# Nanobody variants against a Sphingomonadales DUF4142 domain-containing protein

Target sequence: MKKLHLILGFTSALALSACGGNETTTTTTNTVTTDNGVVVPADANLADNALTTGEPLSPAQKFVNEVGASDYFEVEAGKIAQDKAKAQTLKDFGKLMVEHHNASTEKLKTAAGKASPVIAPNPALNTEQEANLEALRQADDAAFDALYKTQQVAAHEKALAAVKAYAAGGEVAELKAFAKEAEKVVQAHLTKIKSL

Starting nanobody (VHH): QWQLVESGGGLVQAGGSLRLSCTASGFIYEIAYDAWYRQTAGNEREWVAFILPDGITGYAKSVKGRFTISRDNAKNTVYLQMNSLKPEDTAVYYCATQAKDSSGVWNLHWGQGTPVTVSS

Computed backbone of the complex, before any changes:
């Protein structure tokens, strides 16, 4: 894998303003509903369910939404791979993604439901995930396997970073426990996809 | 920060050719791929092509055989050569890079887009 070391840059600058003090304001948010009925923020940095206030989502709510969206993405991508991948190992990996990320979603709901206050997952695919799924749907037979593998490495490294961070510093014990177990599964998936 | 700037769009007659360029600048830790997408009004962005760092390419079925993606690493530039253009190729074309910043976070980075109009 070729690495390019450059000066650290900023991500996109969508301002979710945290007002000083404890005041709550009603804020109009930008969301998009996908054809599958999932509500998607207008850009990758906006959180789901921001229709309630101008306050940022809690770390726990962000984590639950991010993991839920990642699971949904992996299930949809895995279904496509079972259909379109040429290599049997990638078809099998796609099946594994469908099974394990559906199971992850059920475990996530259970852990979030034990939180106090209860956290409801609101998984919305972001623009990156939507673009990546569209690429898989449109890729020709010659390109599909390389594209799927590349996307899976990037997505699982991103997921691994997220579950490690929440396991270490999360504020909700039940979600920390979920994150610690999820870390093991995500690491195993990452190791497997890199070997293929 | 990793910044992408497209150029080369414009108005062209059907059957004609255009070459789009996407020049990157800034700081990134690792690149997974570069890609082109396109978008017509009221629709989601449609994937067009990708290129991996090792040179593997892929194309959407609608453009295969007519479009060629390439990369000049010395110029940090990705190209889309578009031949045999059809009115259906009319769109705003965006380059994108799936890249990992120094904090280990993967994101899909986008240019601002360059409009292409193919007239009958």
């Amino acid at each position: 894998m070729k690495k390019l070391h450059l000066i650290l840059g900023f991500t996109s600058a969508l301002a979710l303003s945290a007002c000083g003090g404890n005041e709550t304001t009603t804020t109009t948010t930008n969301t998009v509903t996908t054809d599958n009925g999932v509500v998607v923020p207008a850009d990758a940095n906006l959180a789901d369910n921001a229709l309630t206030t101008g306050e940022p989502l809690s770390p726990a709510q962000k984590f639950v939404n991010e993991v839920g969206a990642s699971d949904y993405f992996e299930v949809e991508a895995g279904k496509i791979a079972q259909d379109k991948a040429k290599a049997q190992t990638l078809k099998d990996f796609g099946k594994l993604m469908v099974e394990h990320h559906n199971a992850s979603t059920e475990k996530l709901k259970t852990a979030a439901g034990k939180a106090s206050p209860v956290i409801a997952p609101n998984p919305a695919l972001n623009t990156e995930q939507e673009a990546n799924l569209e690429a898989l749907r449109q890729a020709d037979d010659a390109a599909f396997d390389a594209l799927y593998k590349t996307q899976q490495v990037a997505a699982h490294e991103k997921a691994l970073a997220a579950v490690k961070a929440y396991a270490a510093g999360g504020e909700v014990a039940e979600l920390k426990a979920f994150a610690k177990e999820a870390e093991k599964v995500v690491q195993a998936h990452l190791t497997k996809i890199k070997s293929l | 920060q990793w910044q992408l700037v497209e150029s080369g769009g414009g108005l062209v007659q059907a059957g004609g050719s255009l070459r789009l360029s996407c020049t990157a600048s800034g700081f990134i830790y690792e690149i997974a791929y570069d890609a082109w997408y396109r978008q017509t009004a009221g629709n989601e962005r449609e994937w067009v092509a990708f290129i991996l760092p090792d040179g593997i390419t892929g194309y959407a079925k609608s453009v295969k055989g007519r479009f060629t993606i390439s990369r000049d690493n010395a110029k940090n530039t990705v190209y889309l050569q578009m031949n045999s253009l059809k009115p259906e190729d009319t769109a705003v074309y965006y380059c994108a890079t799936q890249a990992k910043d120094s904090s280990g976070v993967w994101n899909l980075h986008w240019g601002q887009g360059t409009p292409v109009t193919v007239s009958s």

The site on this DUF4142 protein is a mostly helical surface from Thr127 to Ala161. It offers a nonpolar patch at Ala143, Ala146 and Leu147, along with acidic residues including Glu128, Asp140 and Glu157. The starting nanobody meets the target with framework residues and all three CDRs, and also touches its N-terminus.

Every structure and binding outcome here comes from computational prediction, and none has been tested experimentally. Numbering runs sequentially along each chain and follows no antibody scheme.

## Round 1: Tyr29→Ile + Phe50→Leu

Tyr29→Ile + Phe50→Leu is predicted to weaken binding. At the start, binder Tyr29 forms a backbone hydrogen bond with target Leu4, and Phe50 rests against target Ala143 and Leu147. Leucine may cover that patch less fully, but the variant cannot be placed reliably.

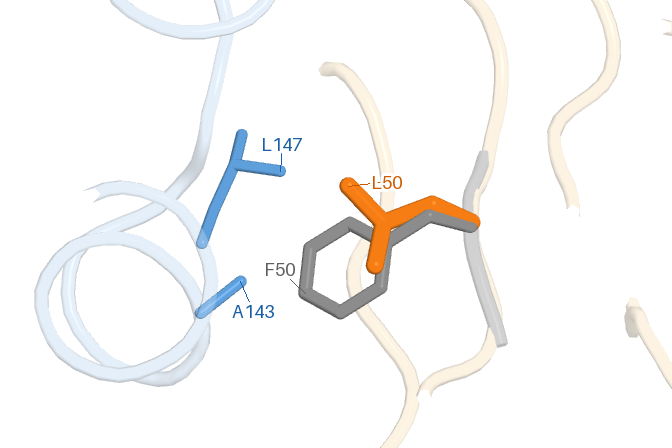
Phe50→Leu is overlaid on the earlier pose, with the old side chain gray, the new one orange and target Ala143 and Leu147 blue. In every panel, a dashed line is a polar contact in that particular model; the discussion ignores those that don't recur across predictions.

## Round 2: Phe50→Tyr

Phe50→Tyr is predicted to diminish binding. The ring that lies against target Ala143 and Leu147 acquires a hydroxyl, and the binding geometry becomes uncertain. A polar group is plausibly costly to bury beside these nonpolar side chains.

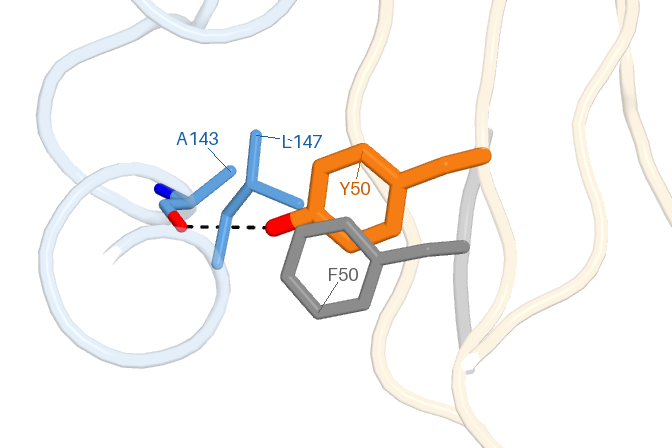
Phe50→Tyr appears beside target Ala143 and Leu147.

## Round 3: Gln98→Lys + Ser102→Arg

Together, Gln98→Lys + Ser102→Arg are predicted to weaken binding. Binder Gln98 hydrogen-bonds to target Glu128, while Ser102 has no consistent partner. Positive charge might seem suited to this acidic neighborhood, yet no dependable complex emerges, and neither mutation can be blamed alone.

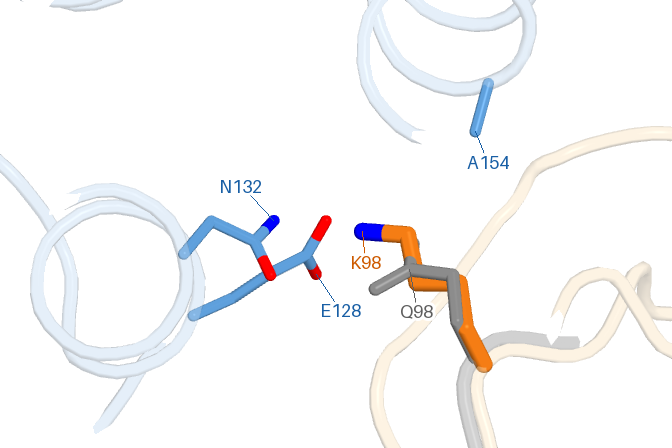
Gln98→Lys is overlaid on the earlier pose near target Glu128, Asn132 and Ala154.

## Round 4: Ile28→Phe + Leu108→Glu

The prediction for Ile28→Phe + Leu108→Glu is diminished binding. Binder Ile28 originally touches target Leu6, and Leu108 lies against target Glu128 while hydrogen-bonding to it through the backbone. A glutamate there could repel Glu128, although the variant's placement is too uncertain to confirm this.

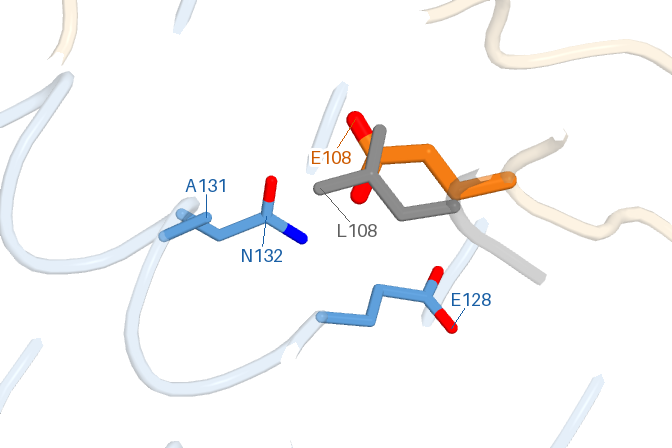
Leu108→Glu is shown with target Glu128, Ala131 and Asn132.

## Round 5: Gln98→Met + Val105→Ile

Gln98→Met + Val105→Ile is predicted to strengthen binding greatly and becomes the running best. As the nanobody repositions, Met98 trades glutamine's hydrogen bond for packing against target Glu128 and Ala154. Ile105 grazes target Lys158 and Ala161, where valine has no lasting contact. A flexible nonpolar chain plausibly suits Ala154 and the carbon stem of Glu128, but the gain belongs to the pair.

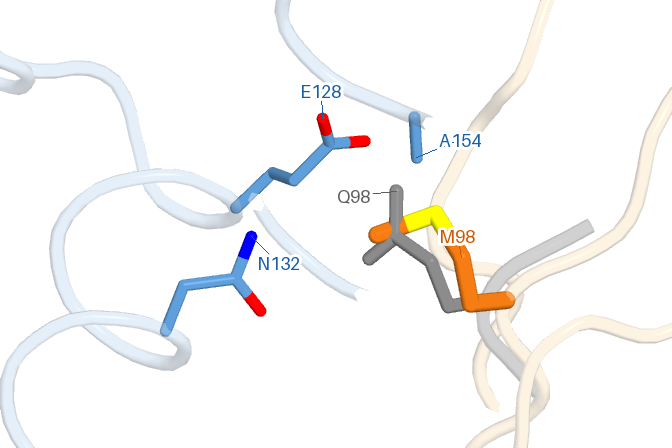
Gln98→Met is shown near target Glu128, Asn132 and Ala154, with the old binder overlaid on the new pose.

## Round 6: Tyr33→Phe + Phe50→Trp

With Tyr33→Phe + Phe50→Trp, binding is predicted to weaken sharply. Binder position 33 loses the hydroxyl that can bond to target Asn132, while position 50 brings a bulkier ring to target Ala143 and Leu147. Either change could hurt, and there is no trustworthy geometry to separate them.

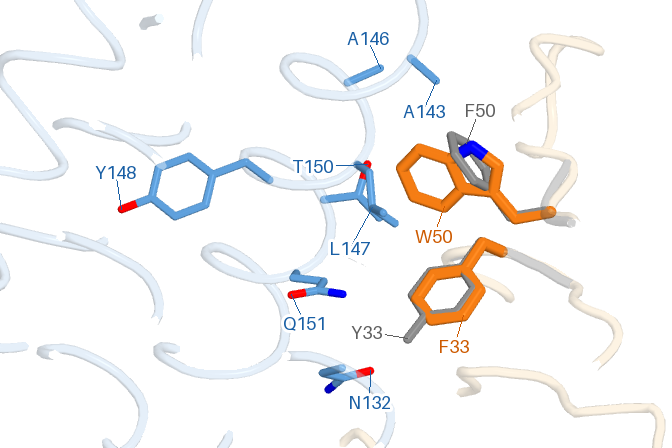
Tyr33→Phe + Phe50→Trp is overlaid on the earlier pose among target residues including Asn132, Ala143 and Leu147.

## Round 7: Tyr33→Thr

Tyr33→Thr alone is predicted to diminish binding greatly. In the running best, the tyrosine hydrogen-bonds to target Asn132 and leans on Leu147. Threonine is probably too short to do both jobs, though its own contacts remain unresolved.

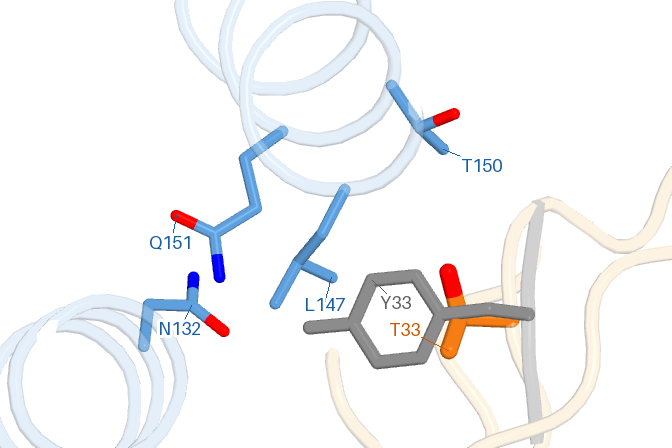
Tyr33→Thr is overlaid on the earlier pose near target Asn132, Leu147, Thr150 and Gln151.

## Round 8: Ala32→Leu

Ala32→Leu is predicted to weaken binding severely. The alanine only brushes target Thr150, and the leucine variant finds no convincing arrangement. Such light contact need not mean there is room for a larger side chain.

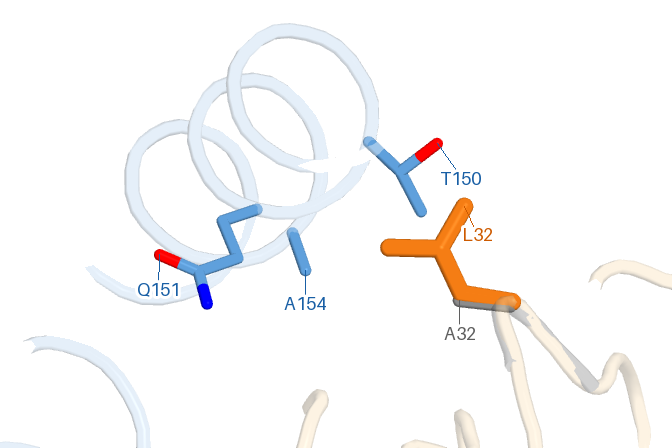
Ala32→Leu is overlaid on the earlier pose beside target Thr150, Gln151 and Ala154.

## Round 9: Asp34→Asn

Asp34→Asn leaves predicted binding essentially unchanged and is not carried forward. The nanobody moves, but neither residue holds a contact with the target, which may explain why removing the charge matters little.

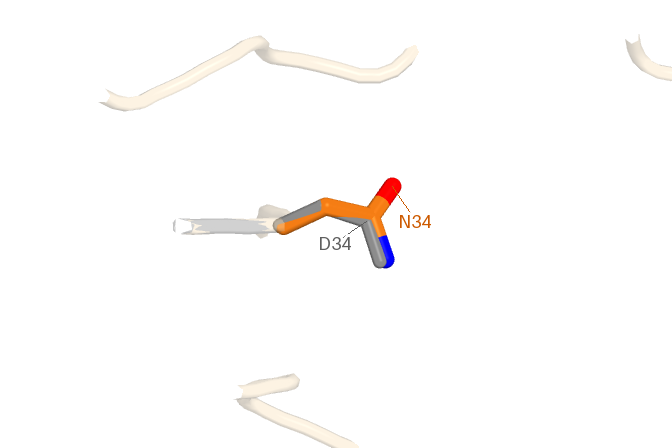
Asp34→Asn is shown with the old binder overlaid on the new pose and no target residue close enough to draw.

## Round 10: Lys100→Arg + Ile105→Val

Lys100→Arg + Ile105→Val is predicted to diminish binding. Arginine preserves the salt bridge to target Glu157, while valine still skims Lys158 but no longer reaches Ala161. Binder Lys64 gains packing against target Asp140. These small differences do not clearly explain the decline.

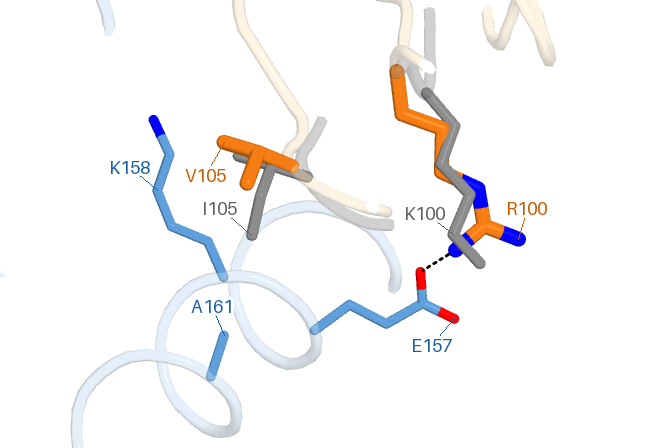
Lys100→Arg + Ile105→Val appears with target Glu157, Lys158 and Ala161.

## Round 11: Phe50→Leu

On its own, Phe50→Leu is predicted to weaken binding greatly. Leucine keeps the contact with target Leu147 but loses Ala143. Taken with the tyrosine result, this suggests that the patch favors a flat, wholly nonpolar ring spanning both residues.

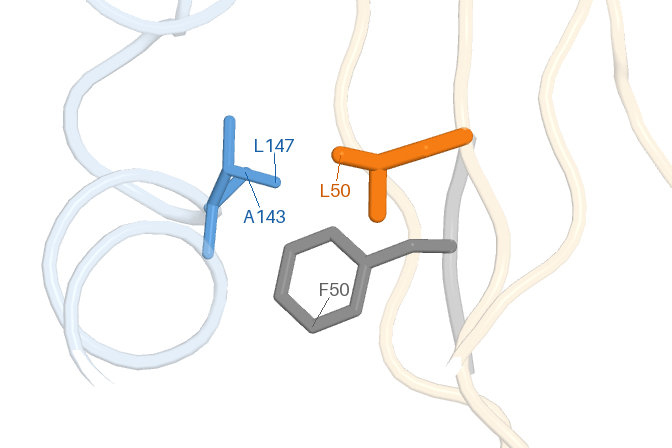
Phe50→Leu is shown against target Ala143 and Leu147.

## Round 12: Trp106→Arg

Trp106→Arg is predicted to boost binding and joins the running best. Tryptophan packs against target Ala154 and Glu157, with a hydrogen bond to Glu157 and a backbone bond to Lys158. Arginine retains the Ala154 contact and forms a salt bridge with Glu157.

In the adjusted pose, binder Ile105 settles against target Lys158, while binder Lys100 loses its bridge to Glu157 and Leu52 leaves target Ala146. Arg106 thus appears to take over the charge pairing while still supplying some packing.

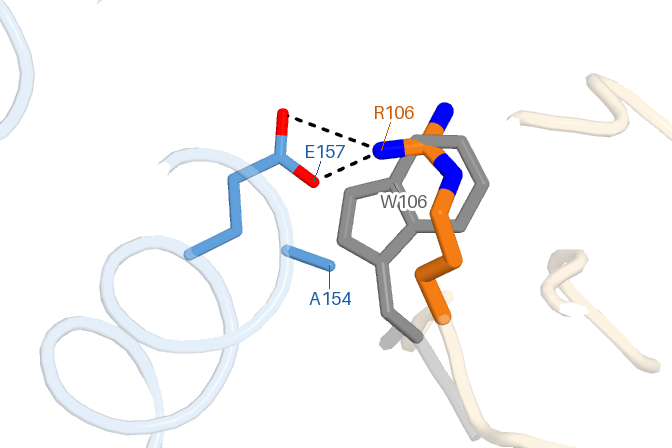
Trp106→Arg is shown near target Ala154 and Glu157, with the old binder overlaid on the new pose.

## Round 13: Asn107→His + Leu108→Val

Predicted binding weakens with Asn107→His + Leu108→Val. The pose changes, and histidine rests against target Lys158 without asparagine's hydrogen bond. Valine keeps both the backbone bond and the packing at target Glu128. The missing bond is a plausible cause, but shortening position 108 may also contribute.

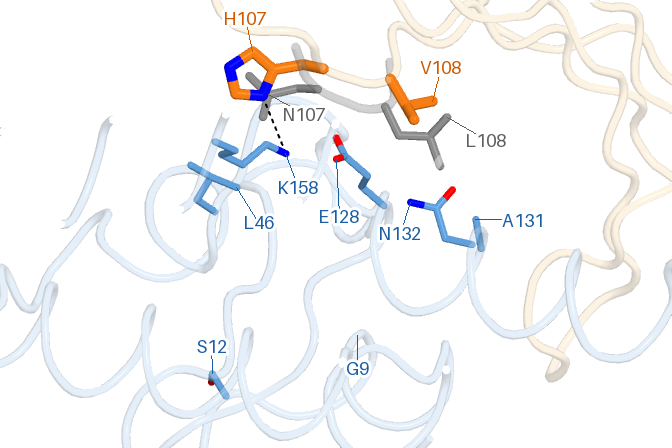
Asn107→His + Leu108→Val appears among target residues including Glu128, Ala131, Asn132 and Lys158.

## Round 14: Met98→Asn + Ile105→Val

Met98→Asn + Ile105→Val is predicted to diminish binding sharply. Asn98 touches target Ala154 but not Glu128, and position 105 loses target Lys158 and Ala161.

As the nanobody shifts, its Leu52 gains target Thr150, but three framework contacts disappear: Tyr37 with target Ala131, Trp47 with target Glu134, and Trp110 with target Thr127. The shorter CDR3 side chains may unsettle the wider interface.

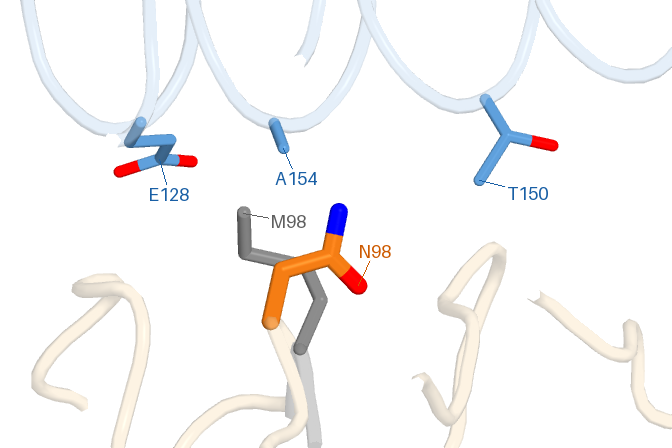
Met98→Asn is shown near target Glu128, Thr150 and Ala154, with the old binder overlaid on the new pose.

## Round 15: Ala32→Leu

Now in the design carrying Arg106, Ala32→Leu is predicted to weaken binding. Leucine presses against target Thr150 and Ala154, whereas alanine merely grazes Thr150. The nanobody also moves, so accommodating the extra bulk may cost more than the added contact returns.

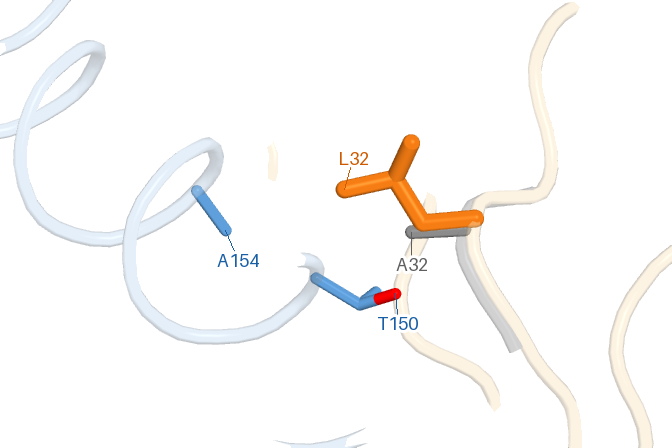
Ala32→Leu appears beside target Thr150 and Ala154.

## Round 16: Thr57→Met + Ile105→Val

Thr57→Met + Ile105→Val is predicted to strengthen binding, and both mutations are kept. Methionine, like threonine, scarcely reaches target Ala143. Valine holds target Lys158 but gives up Ala161, and in the altered pose binder Arg106 gains a backbone hydrogen bond to Lys158. That bond may help, since the mutated residues' own contacts do not explain the gain.

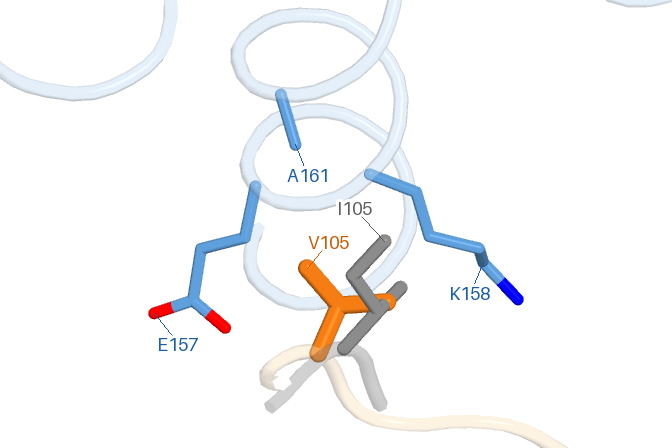
Ile105→Val is shown near target Glu157, Lys158 and Ala161, with the old binder overlaid on the new pose.

## Round 17: Met98→Ser + Leu108→Lys

Met98→Ser + Leu108→Lys is predicted to diminish binding greatly. The pair replaces two nonpolar side chains that lie against target Glu128, and no reliable pose results. Lost packing plausibly outweighs any attraction between the lysine and that glutamate.

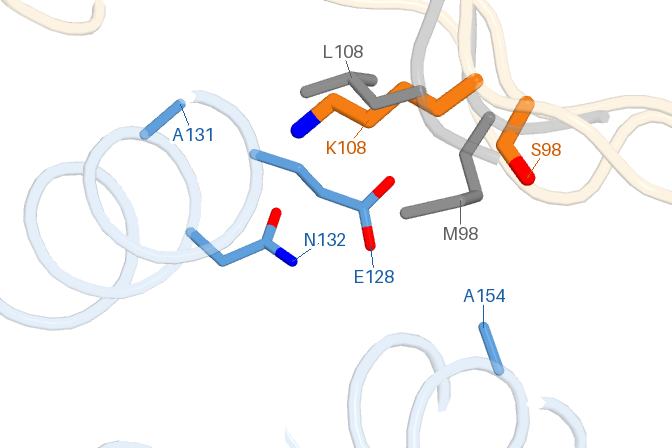
Met98→Ser + Leu108→Lys is overlaid on the earlier pose near target Glu128, Ala131, Asn132 and Ala154.

## The resulting design: Thr57→Met + Gln98→Met + Trp106→Arg

The design from round 16 is the best overall. Its interface is modelled with confidence, and it is predicted to bind far more strongly than the start.

Final sequence: QWQLVESGGGLVQAGGSLRLSCTASGFIYEIAYDAWYRQTAGNEREWVAFILPDGIMGYAKSVKGRFTISRDNAKNTVYLQMNSLKPEDTAVYYCATMAKDSSGVRNLHWGQGTPVTVSS

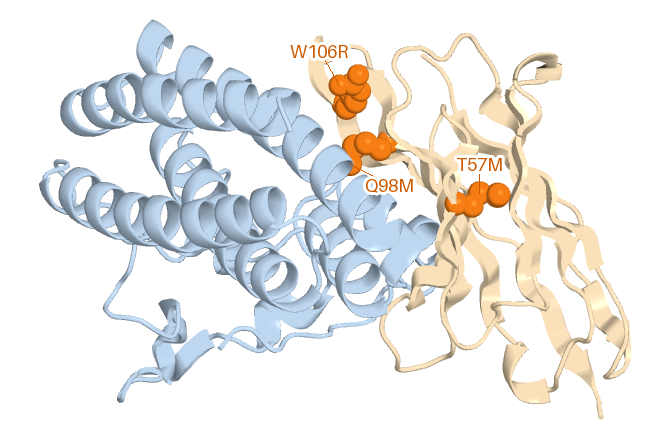
The final complex shows the target in pale blue and the binder in pale orange, with side chains that differ from the start as orange spheres.

## What this target wants from a binder

The predictions favor phenylalanine at binder position 50, across target Ala143 and Leu147, and tyrosine at 33, reaching target Asn132. In CDR3, they favor nonpolar Met98 and Leu108 against target Glu128 and a hydrogen-bonding Asn107 at target Lys158, although these three are tested only in paired mutations. Arginine at 106, pairing with target Glu157, has support from a single mutation. Met57 and Val105 are favored together, for unclear reasons.

Binder framework residues Tyr37, Trp47 and Trp110 add aromatic packing between target Thr127 and Ala139, and Lys64 pairs with target Asp140. Alternatives at these positions remain untested.

The predictions disfavor enlarging Ala32, shortening Tyr33, and replacing Phe50 with leucine or tyrosine. Every pair that introduces a polar or charged residue at 98 or 108 also lowers predicted binding, which suggests that target Glu128 is better met with nonpolar packing and a backbone hydrogen bond than with an opposing charge.